Mutating a minibinder against a cyanobacterial cupin

A tryptophan sits on one of the target's helices, in a site that also offers several tyrosines and a glutamate-rich loop. The target is a cupin from Cyanophyceae, possibly one domain of it, and the binder is a helical protein of 63 residues. All structures and binding changes here are a computer model's predictions, with nothing measured.

Target: MHHNWLVTDDGQYRPFGHPHSLEPGQYYRLYRFLTDVEDILATFHDDISRIEAITPLVRKLLSSSYWLKTTALTPDPEKGWASRDLYQEHEFPLTLQMVTWLPGPEIAPKTYDTWGILALVSGQMRHELGGPSLGVDPPQPEPFTQDLILNPGDVIAFTHHTRHRRITLGETPTVALALYGAPHLRP

Starting binder: MTAEEEREARRRIRKAVWESLSDEERRALERGGNDPASAPVLPSVLEVYQERFDRLWERAKRA

This is the structural model for those sequences.
């Protein structure tokens, strides 16, 4: 069973879309994926609509592009993570990468100024969600009071300004395909 | 360019670059993990694709 989870800056996990197994099928070429995503971005302007429309395409790309799994890098142990940009068009507002996180080193919490979609390929991850968005006055960091365990085949997507962190569980690295709505993002 | 013209140019250029690749390069992007001969070349094929895109994109911006 594969789940899609959405997190927003209001601090809640919400399921979205329909769980489904993807049929093995024809190749879904990278250039078609990029074009389809660009068409969605031109149609929808809010994060939630974009995430809901793009997530099936991310799943399709991953299932039809077996080679993506082979691009994952082995992280430097001190850093605890590594990423490989799979493709970046000049002046285009997307980052598509494979990310690997090691167990052990604590990874700092992240807030992105854009939306993102993470599709887990291997390993197990605890996702922790912080408090309200930075738009609250006065801004105060909230503790991480909610968490969720993600397994291979799960997706977690987030709207901009969501504060969260990701922790690899067990003894094997977590590997994910990541798509962010801005260029040159770090995991 | 307008946003619509930009989208049309990117669409056209993405397909043109794909069609400019050799059969071996396309196979590497489609089947790399299932073909040991393709896996070692995959990062360089992505670089070629991106470089050709950027070249055509810069030209389209000047038109």
């Amino acid at each position: 069973m594969h789940h899609n989870w959405l997190v927003t800056d209001d601090g809640q996990y919400r399921p979205f879309g329909h769980p489904h197994s993807l049929e093995p099928g024809q190749y879904y070429r990278l250039y078609r994926f990029l074009t389809d995503v660009e068409d969605i971005l031109a149609t929808f302007h809010d994060d939630i609509s974009r995430i809901e429309a793009i997530t099936p395409l991310v799943r399709k790309l991953l299932s039809s592009s077996y080679w993506l799994k082979t691009t994952a890098l082995t992280p430097d142990p001190e850093k605890g993570w590594a990423s490989r940009d799979l493709y970046q068009e000049h002046e285009f507002p997307l980052t598509l990468q494979m990310v690997t996180w090691l167990p052990g080193p604590e990874i700092a919490p992240k807030t992105y100024d854009t939306w993102g979609i993470l599709a887990l390929v291997s390993g197990q991850m605890r996702h922790e969600l912080g408090g309200p968005s930075l738009g609250v006055d006065p801004p105060q960091p909230e503790p991480f009071t909610q968490d969720l365990i993600l397994n291979p085949g799960d997706v977690i997507a987030f709207t901009h300004h969501t504060r969260h962190r990701r922790i690899t569980l067990g003894e094997t690295p977590t590997v994910a395909l990541a798509l962010y709505g801005a260029p040159h993002l770090r995991p | 360019m307008t946003a619509e013209e930009e989208r049309e140019a990117r669409r056209r250029i993405r397909k043109a670059v794909w069609e400019s690749l050799s059969d071996e390069e396309r196979r590497a992007l489609e089947r790399g993990g299932n073909d040991p001969a393709s896996a070692p070349v995959l990062p360089s094929v992505l670089e070629v694709y991106q470089e050709r895109f950027d070249r055509l994109w810069e030209r389209a911006k000047r038109a």

Each step mutates the template, meaning the best design so far, and is judged against it.

Step 1. The binder's Glu30, in helix 2, lies against the target's Tyr27 and forms a salt bridge with its Arg29, while Pro43, in helix 3, grazes target Arg84. What do Glu30Trp and Pro43Leu do together? Prediction: The pair is expected to hurt badly. Trp30 rests against the same two target residues but cannot form the salt bridge, and Leu43 reaches target Thr71 and Arg84. The lost charge pairing is a plausible cause, though this step alone cannot separate the mutations.

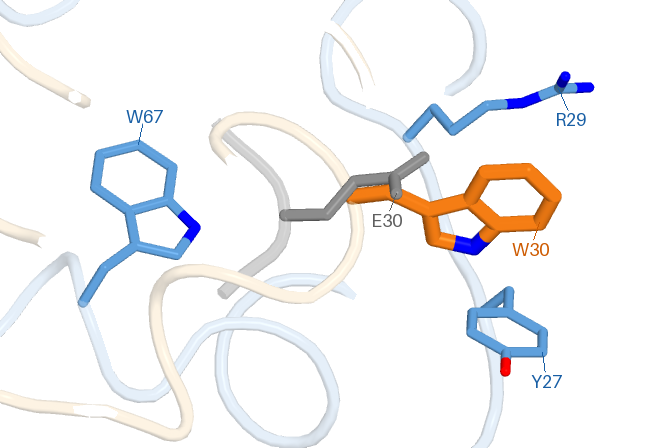
Glu30Trp near target Tyr27, Arg29 and Trp67, with the old side chain gray, the new one orange and target residues blue. Here and below, any dashes link polar atoms that lie close in one sampled model; only those that persist from model to model count as bonds in the text.

Step 2. Binder Glu30 pairs with target Arg29, and Leu42, in helix 3, leans on target Trp67. How do Glu30Arg and Leu42Gln fare? Prediction: They are far inferior by the score, and the binder can no longer be placed reliably. Facing an arginine with another positive charge could be responsible, as could putting a polar amide against the tryptophan.

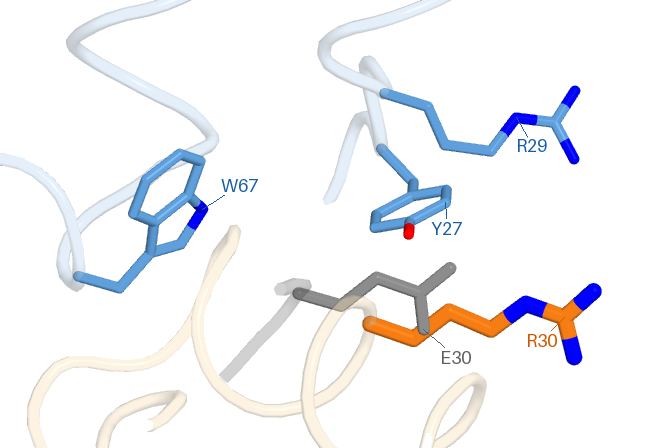
Glu30Arg with target Tyr27, Arg29 and Trp67.

Step 3. The backbone of binder Leu29, in helix 2, hydrogen-bonds to target Trp67, and Asp54, in helix 3, brushes target His90. What follows from Leu29Ile with Asp54His? Prediction: The combination is predicted to be severely damaging. The model finds no trustworthy arrangement, so contacts cannot explain the result. Isoleucine branches close to the backbone and might disturb helix 2, but His54 cannot be excluded.

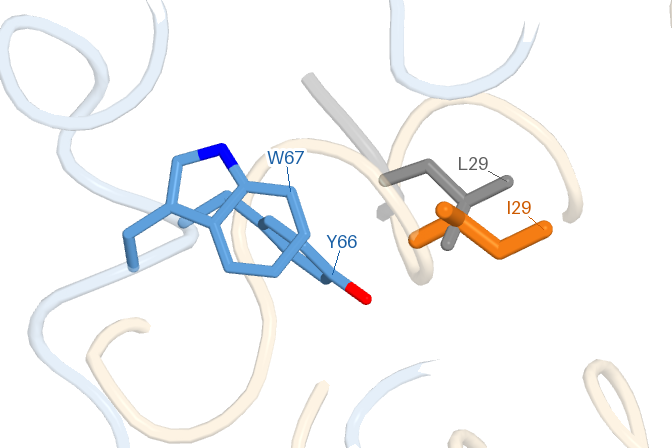
Leu29Ile beside target Tyr66 and Trp67.

Step 4. Binder Pro43 makes only glancing contact with target Arg84. What does Pro43Leu do alone? Prediction: It is expected to help, and this design becomes the template. Leu43 settles against target Thr71 and Arg84, and binder Glu58 gains a hydrogen bond to target His90. Leucine probably covers surface that proline cannot reach, and it may steady the helix. This points to Trp30 as the trouble in step 1.

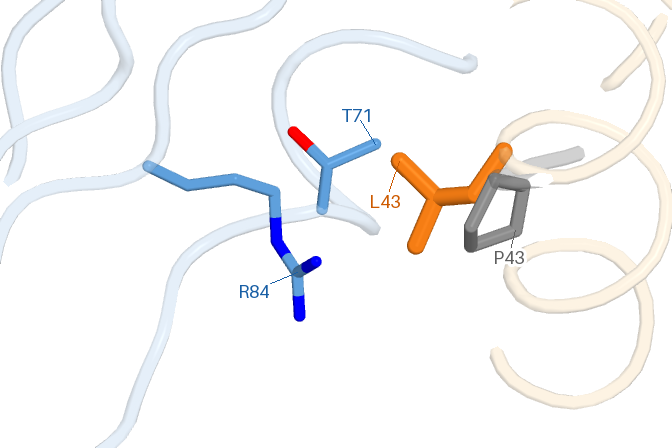
Pro43Leu with target Thr71 and Arg84.

Step 5. Binder Glu30 still meets target Tyr27 and Arg29, and Gly33, in the loop after helix 2, skims target Tyr66, Trp67 and Thr70. How do Glu30Asp and Gly33Ser compare? Prediction: By the score the pair is superior, and both enter the template. Asp30 keeps the tyrosine contact and the salt bridge, while Ser33 stays at the fringe of target Trp67 and Thr70. A shorter acid or a less flexible loop might help, but the contacts change too little to say.

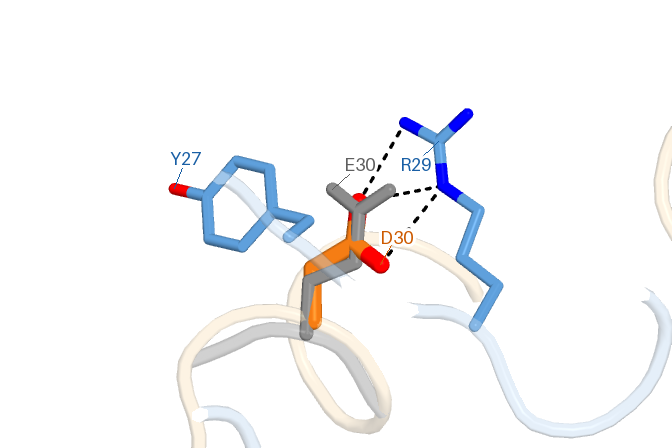
Glu30Asp beside target Tyr27 and Arg29.

Step 6. Binder Trp18, in helix 1, lies against target Arg29 and Tyr31. Gln50, in helix 3, contacts target Tyr87 and Gln88 and hydrogen-bonds to the latter's backbone. What comes of Trp18His with Gln50Lys? Prediction: Heavy damage is predicted. His18 keeps both neighbors and adds a hydrogen bond to target Arg29, whereas Lys50 loses the tyrosine and the backbone bond. The bond from binder Glu58 to target His90 also goes. Lys50 is the likelier culprit, since glutamine's amide seems well matched to this loop.

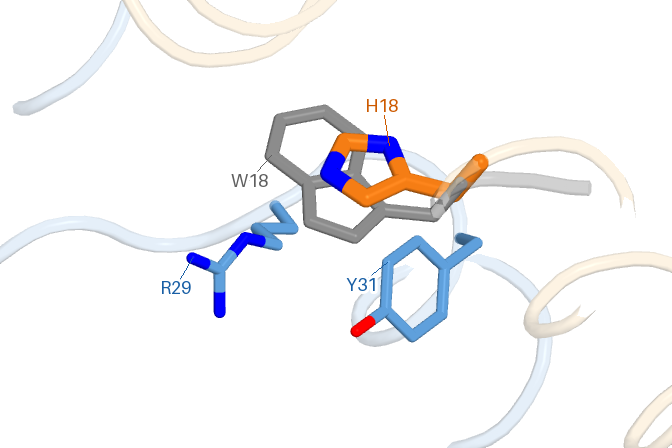
Trp18His with target Arg29 and Tyr31.

Step 7. Binder Leu42 rests on target Trp67. What is the effect of Leu42Trp? Prediction: It is expected to hurt. Trp42 still meets the target tryptophan, but binder Leu29 and Leu46 lose touch with it, and the Leu29 backbone bond disappears. The large ring seems to crowd out the neighbors that share this surface.

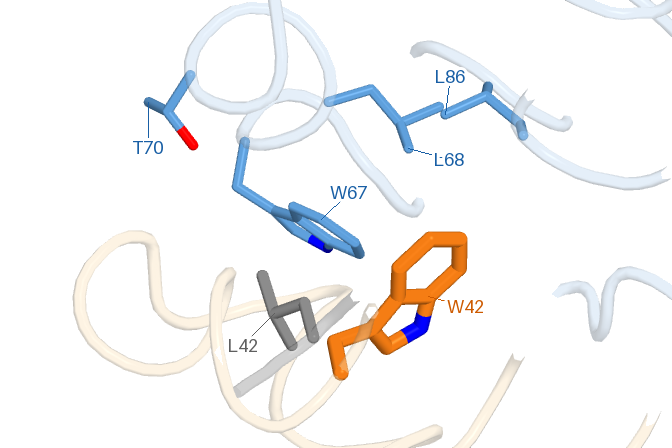
Leu42Trp among target Trp67, Leu68, Thr70 and Leu86.

Step 8. Binder Asp54 is at the edge of target His90, and Lys61, late in helix 3, lies along target Glu91 in a salt bridge. What about Asp54Ser with Lys61Arg? Prediction: The pair is predicted to be tolerated, with no clear gain, so the template stands. Ser54 has no lasting target contact, and Arg61 preserves the bridge. Apparently either basic residue serves, and the aspartate contributes little.

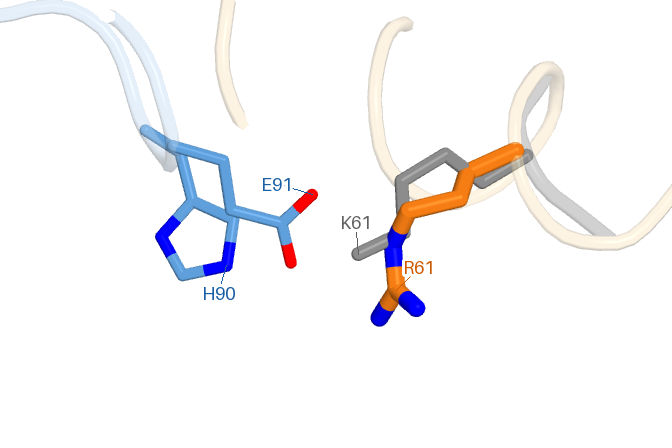
Lys61Arg near target His90 and Glu91.

Step 9. Binder Trp18 contacts target Arg29 and Tyr31, and Leu42 contacts target Trp67. What happens with Trp18His and Leu42Ala? Prediction: The pair is predicted to be advantageous, and both mutations join the template. The smaller side chains keep the same partners. Binder Arg10 gains a salt bridge to target Glu38, although Leu43 slips off target Thr71. Less bulk may let the helices seat better, but neither mutation can claim the credit alone. Finding His18 in an improved design strengthens the case against Lys50 in step 6.

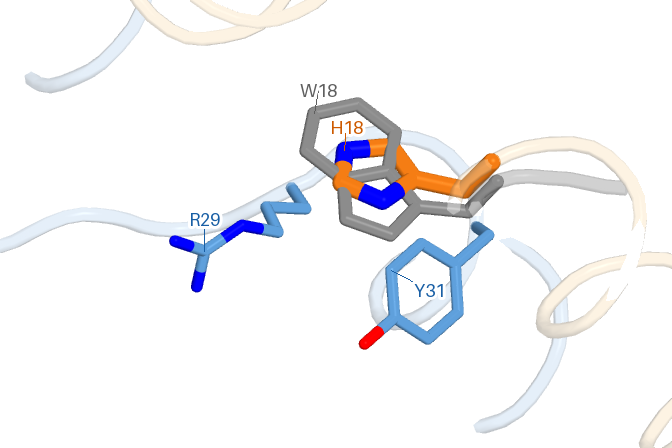
Trp18His beside target Arg29 and Tyr31.

Step 10. Binder Leu46, in helix 3, touches both Trp67 and Leu86 of the target. How does Leu46Ile fare? Prediction: Although the side chains are isomers, the mutant is far inferior by the score. Ile46 keeps the tryptophan but misses target Leu86, and the backbone bond from binder Leu29 to target Trp67 is lost. New contacts elsewhere do not compensate. The position appears to need leucine's particular shape, which branches farther from the backbone.

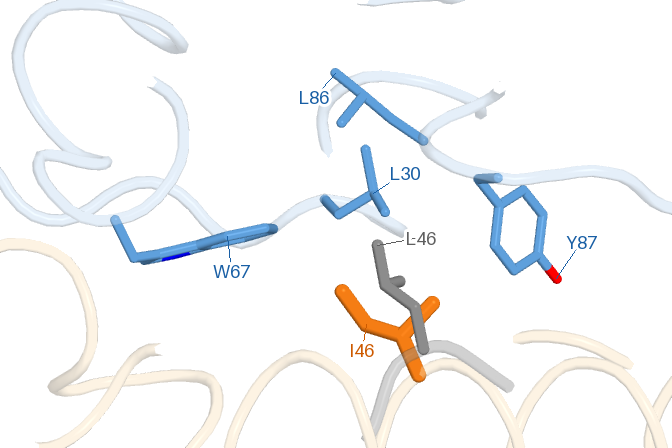
Leu46Ile among target Leu30, Trp67, Leu86 and Tyr87.

Step 11. Binder Arg14, in helix 1, lies against target Tyr31 and Leu34, hydrogen-bonds to Thr35, and forms salt bridges with Glu38 and Glu89. Binder Asp30 pairs with target Arg29. What do Arg14Tyr and Asp30Glu do? Prediction: They are expected to hurt greatly. The binder shifts, and Tyr14 hydrogen-bonds to target Tyr87 but cannot replace either bridge. Glu30 touches only target Tyr27, and binder Arg10 loses its bonds to the backbone of target His90 and Glu91. Since glutamate formed the bridge at position 30 in earlier templates, removing Arg14 from between two acids is the more likely cause.

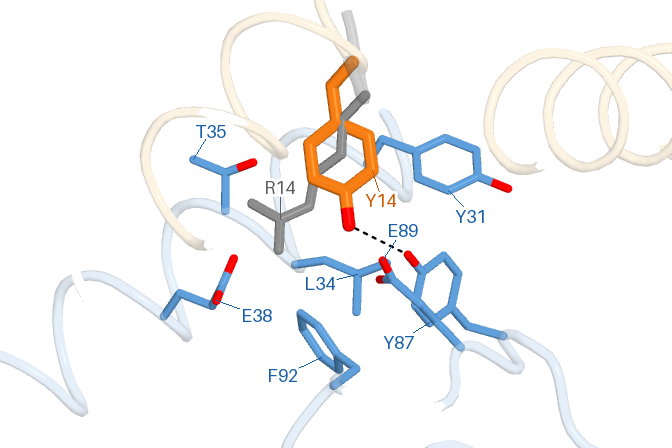
Arg14Tyr with target Tyr31, Leu34, Thr35, Glu38, Tyr87 and Glu89.

Step 12. Binder Leu46 spans target Trp67 and Leu86, and Lys61 pairs with target Glu91. What results from Leu46Trp with Lys61Gly? Prediction: This design is predicted to be very damaging to binding. Trp46 reaches target Leu30, Tyr31, Trp67 and Tyr87 and hydrogen-bonds to the Leu86 backbone, while Gly61 loses hold of the target. Binder Arg14 and Lys15 leave target Tyr31, and Arg10 loses its bridge to target Glu89. The ring may push helix 1 aside, though glycine also removes a charge and could loosen helix 3.

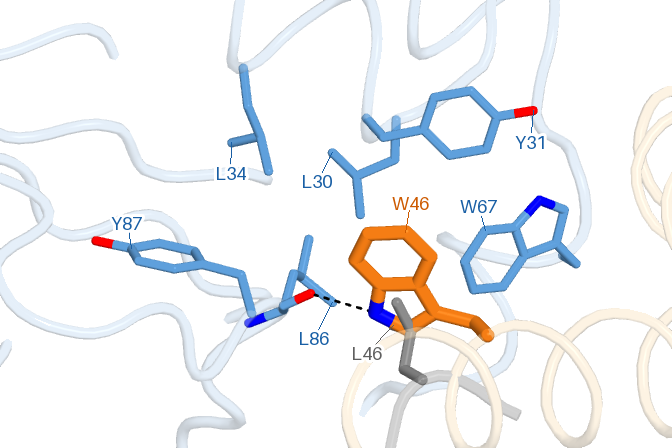
Leu46Trp among target Leu30, Tyr31, Leu34, Trp67, Leu86 and Tyr87.

Step 13. Binder Ser33 lightly brushes target Tyr66, Trp67 and Thr70. How does Ser33Glu compare? Prediction: By the score it is much inferior. Glu33 finds no stable partner, binder Arg31 loses a hydrogen bond to the backbone of target Ser64, and binder Arg10 loses its bridge to target Glu38. Unlike glycine or serine, a long charged side chain may unsettle this loop.

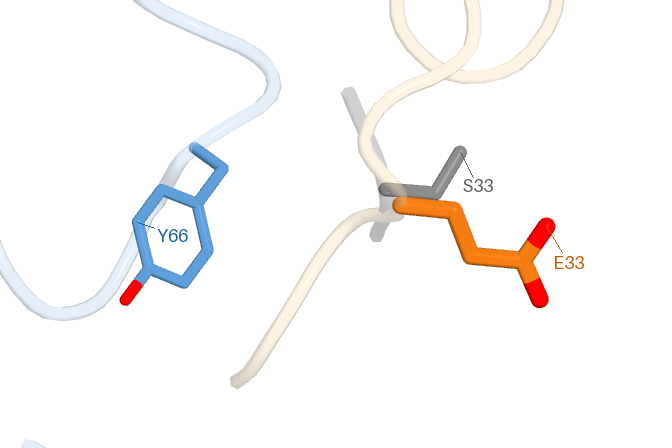
Ser33Glu near target Tyr66.

Step 14. Binder Asp35, in the same loop, only just reaches target Thr70. What does Asp35Ser do? Prediction: It is predicted to be tolerated but no better, and is not carried forward. The backbone of Ser35 hydrogen-bonds to target Thr70. That bond requires no particular side chain and seems to add little.

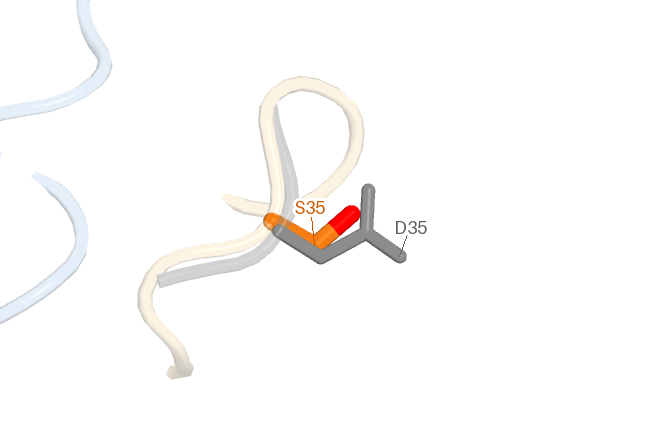
Asp35Ser, with no target residue close enough to be drawn.

Step 15. Binder Ala39, in helix 3, sits against target Thr71. What is the result of Ala39Met? Prediction: A large loss is expected. Met39 keeps the threonine contact without adding another, while binder Arg31 loses bonds to the backbone of target Ser64 and Trp67. The bridge from binder Arg10 to target Glu38 goes too. Methionine's extra length probably lifts the nearby loop away from the target.

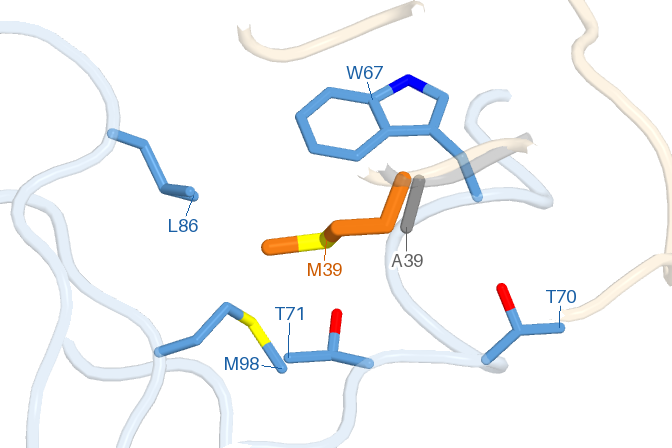
Ala39Met among target Trp67, Thr70, Thr71, Leu86 and Met98.

Step 16. Binder Arg11, in helix 1, lies against target Thr35. How does Arg11Lys fare? Prediction: It comes out about level by the score, leaving the template unchanged. Lys11 keeps the threonine and forms a salt bridge with target Asp39, while binder Phe53 loses contact with target Tyr87. The gain and loss may cancel, and either basic residue seems acceptable.

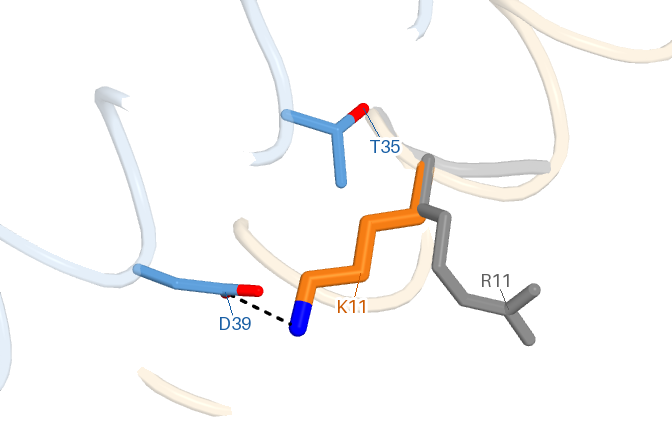
Arg11Lys with target Thr35 and Asp39.

The best design is the template from step 9, which carries Trp18His, Glu30Asp, Gly33Ser, Leu42Ala and Pro43Leu. It is far superior to the start by the score, and its interface is predicted with confidence.

Final binder: MTAEEEREARRRIRKAVHESLSDEERRALDRGSNDPASAPVALSVLEVYQERFDRLWERAKRA

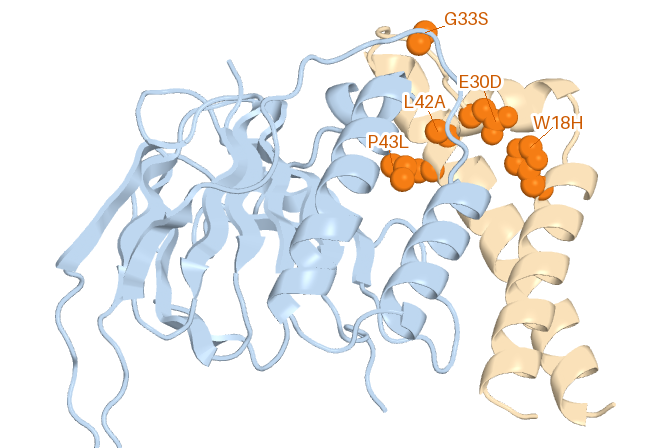
The whole final complex, with the target pale blue, the binder pale orange and side chains that differ from the start as orange spheres.

Around target Trp67, the predictions favor nonpolar side chains of carefully matched size. Binder Leu46 spans the tryptophan and target Leu86, Leu43 reaches target Arg84, and Leu29 adds a backbone bond. Alanine suits positions 39 and 42, where methionine and tryptophan, respectively, fare worse. In the binder's loop, a small residue at 33 is preferred, probably because it lets Arg31 reach the target backbone.

Elsewhere they favor complementary charge: binder Arg10 and Arg14 facing target Glu38 and Glu89, a basic residue at 61 facing target Glu91, and an acid at 30 facing target Arg29. Binder Gln50 appears worth keeping for its bond to the target's Gln88 backbone, and histidine suffices at 18, while positions 11, 35 and 54 allow some freedom. The predictions argue against added bulk near the target tryptophan, isoleucine at 46, glutamate at 33, and giving up the salt bridges at 14 and 30.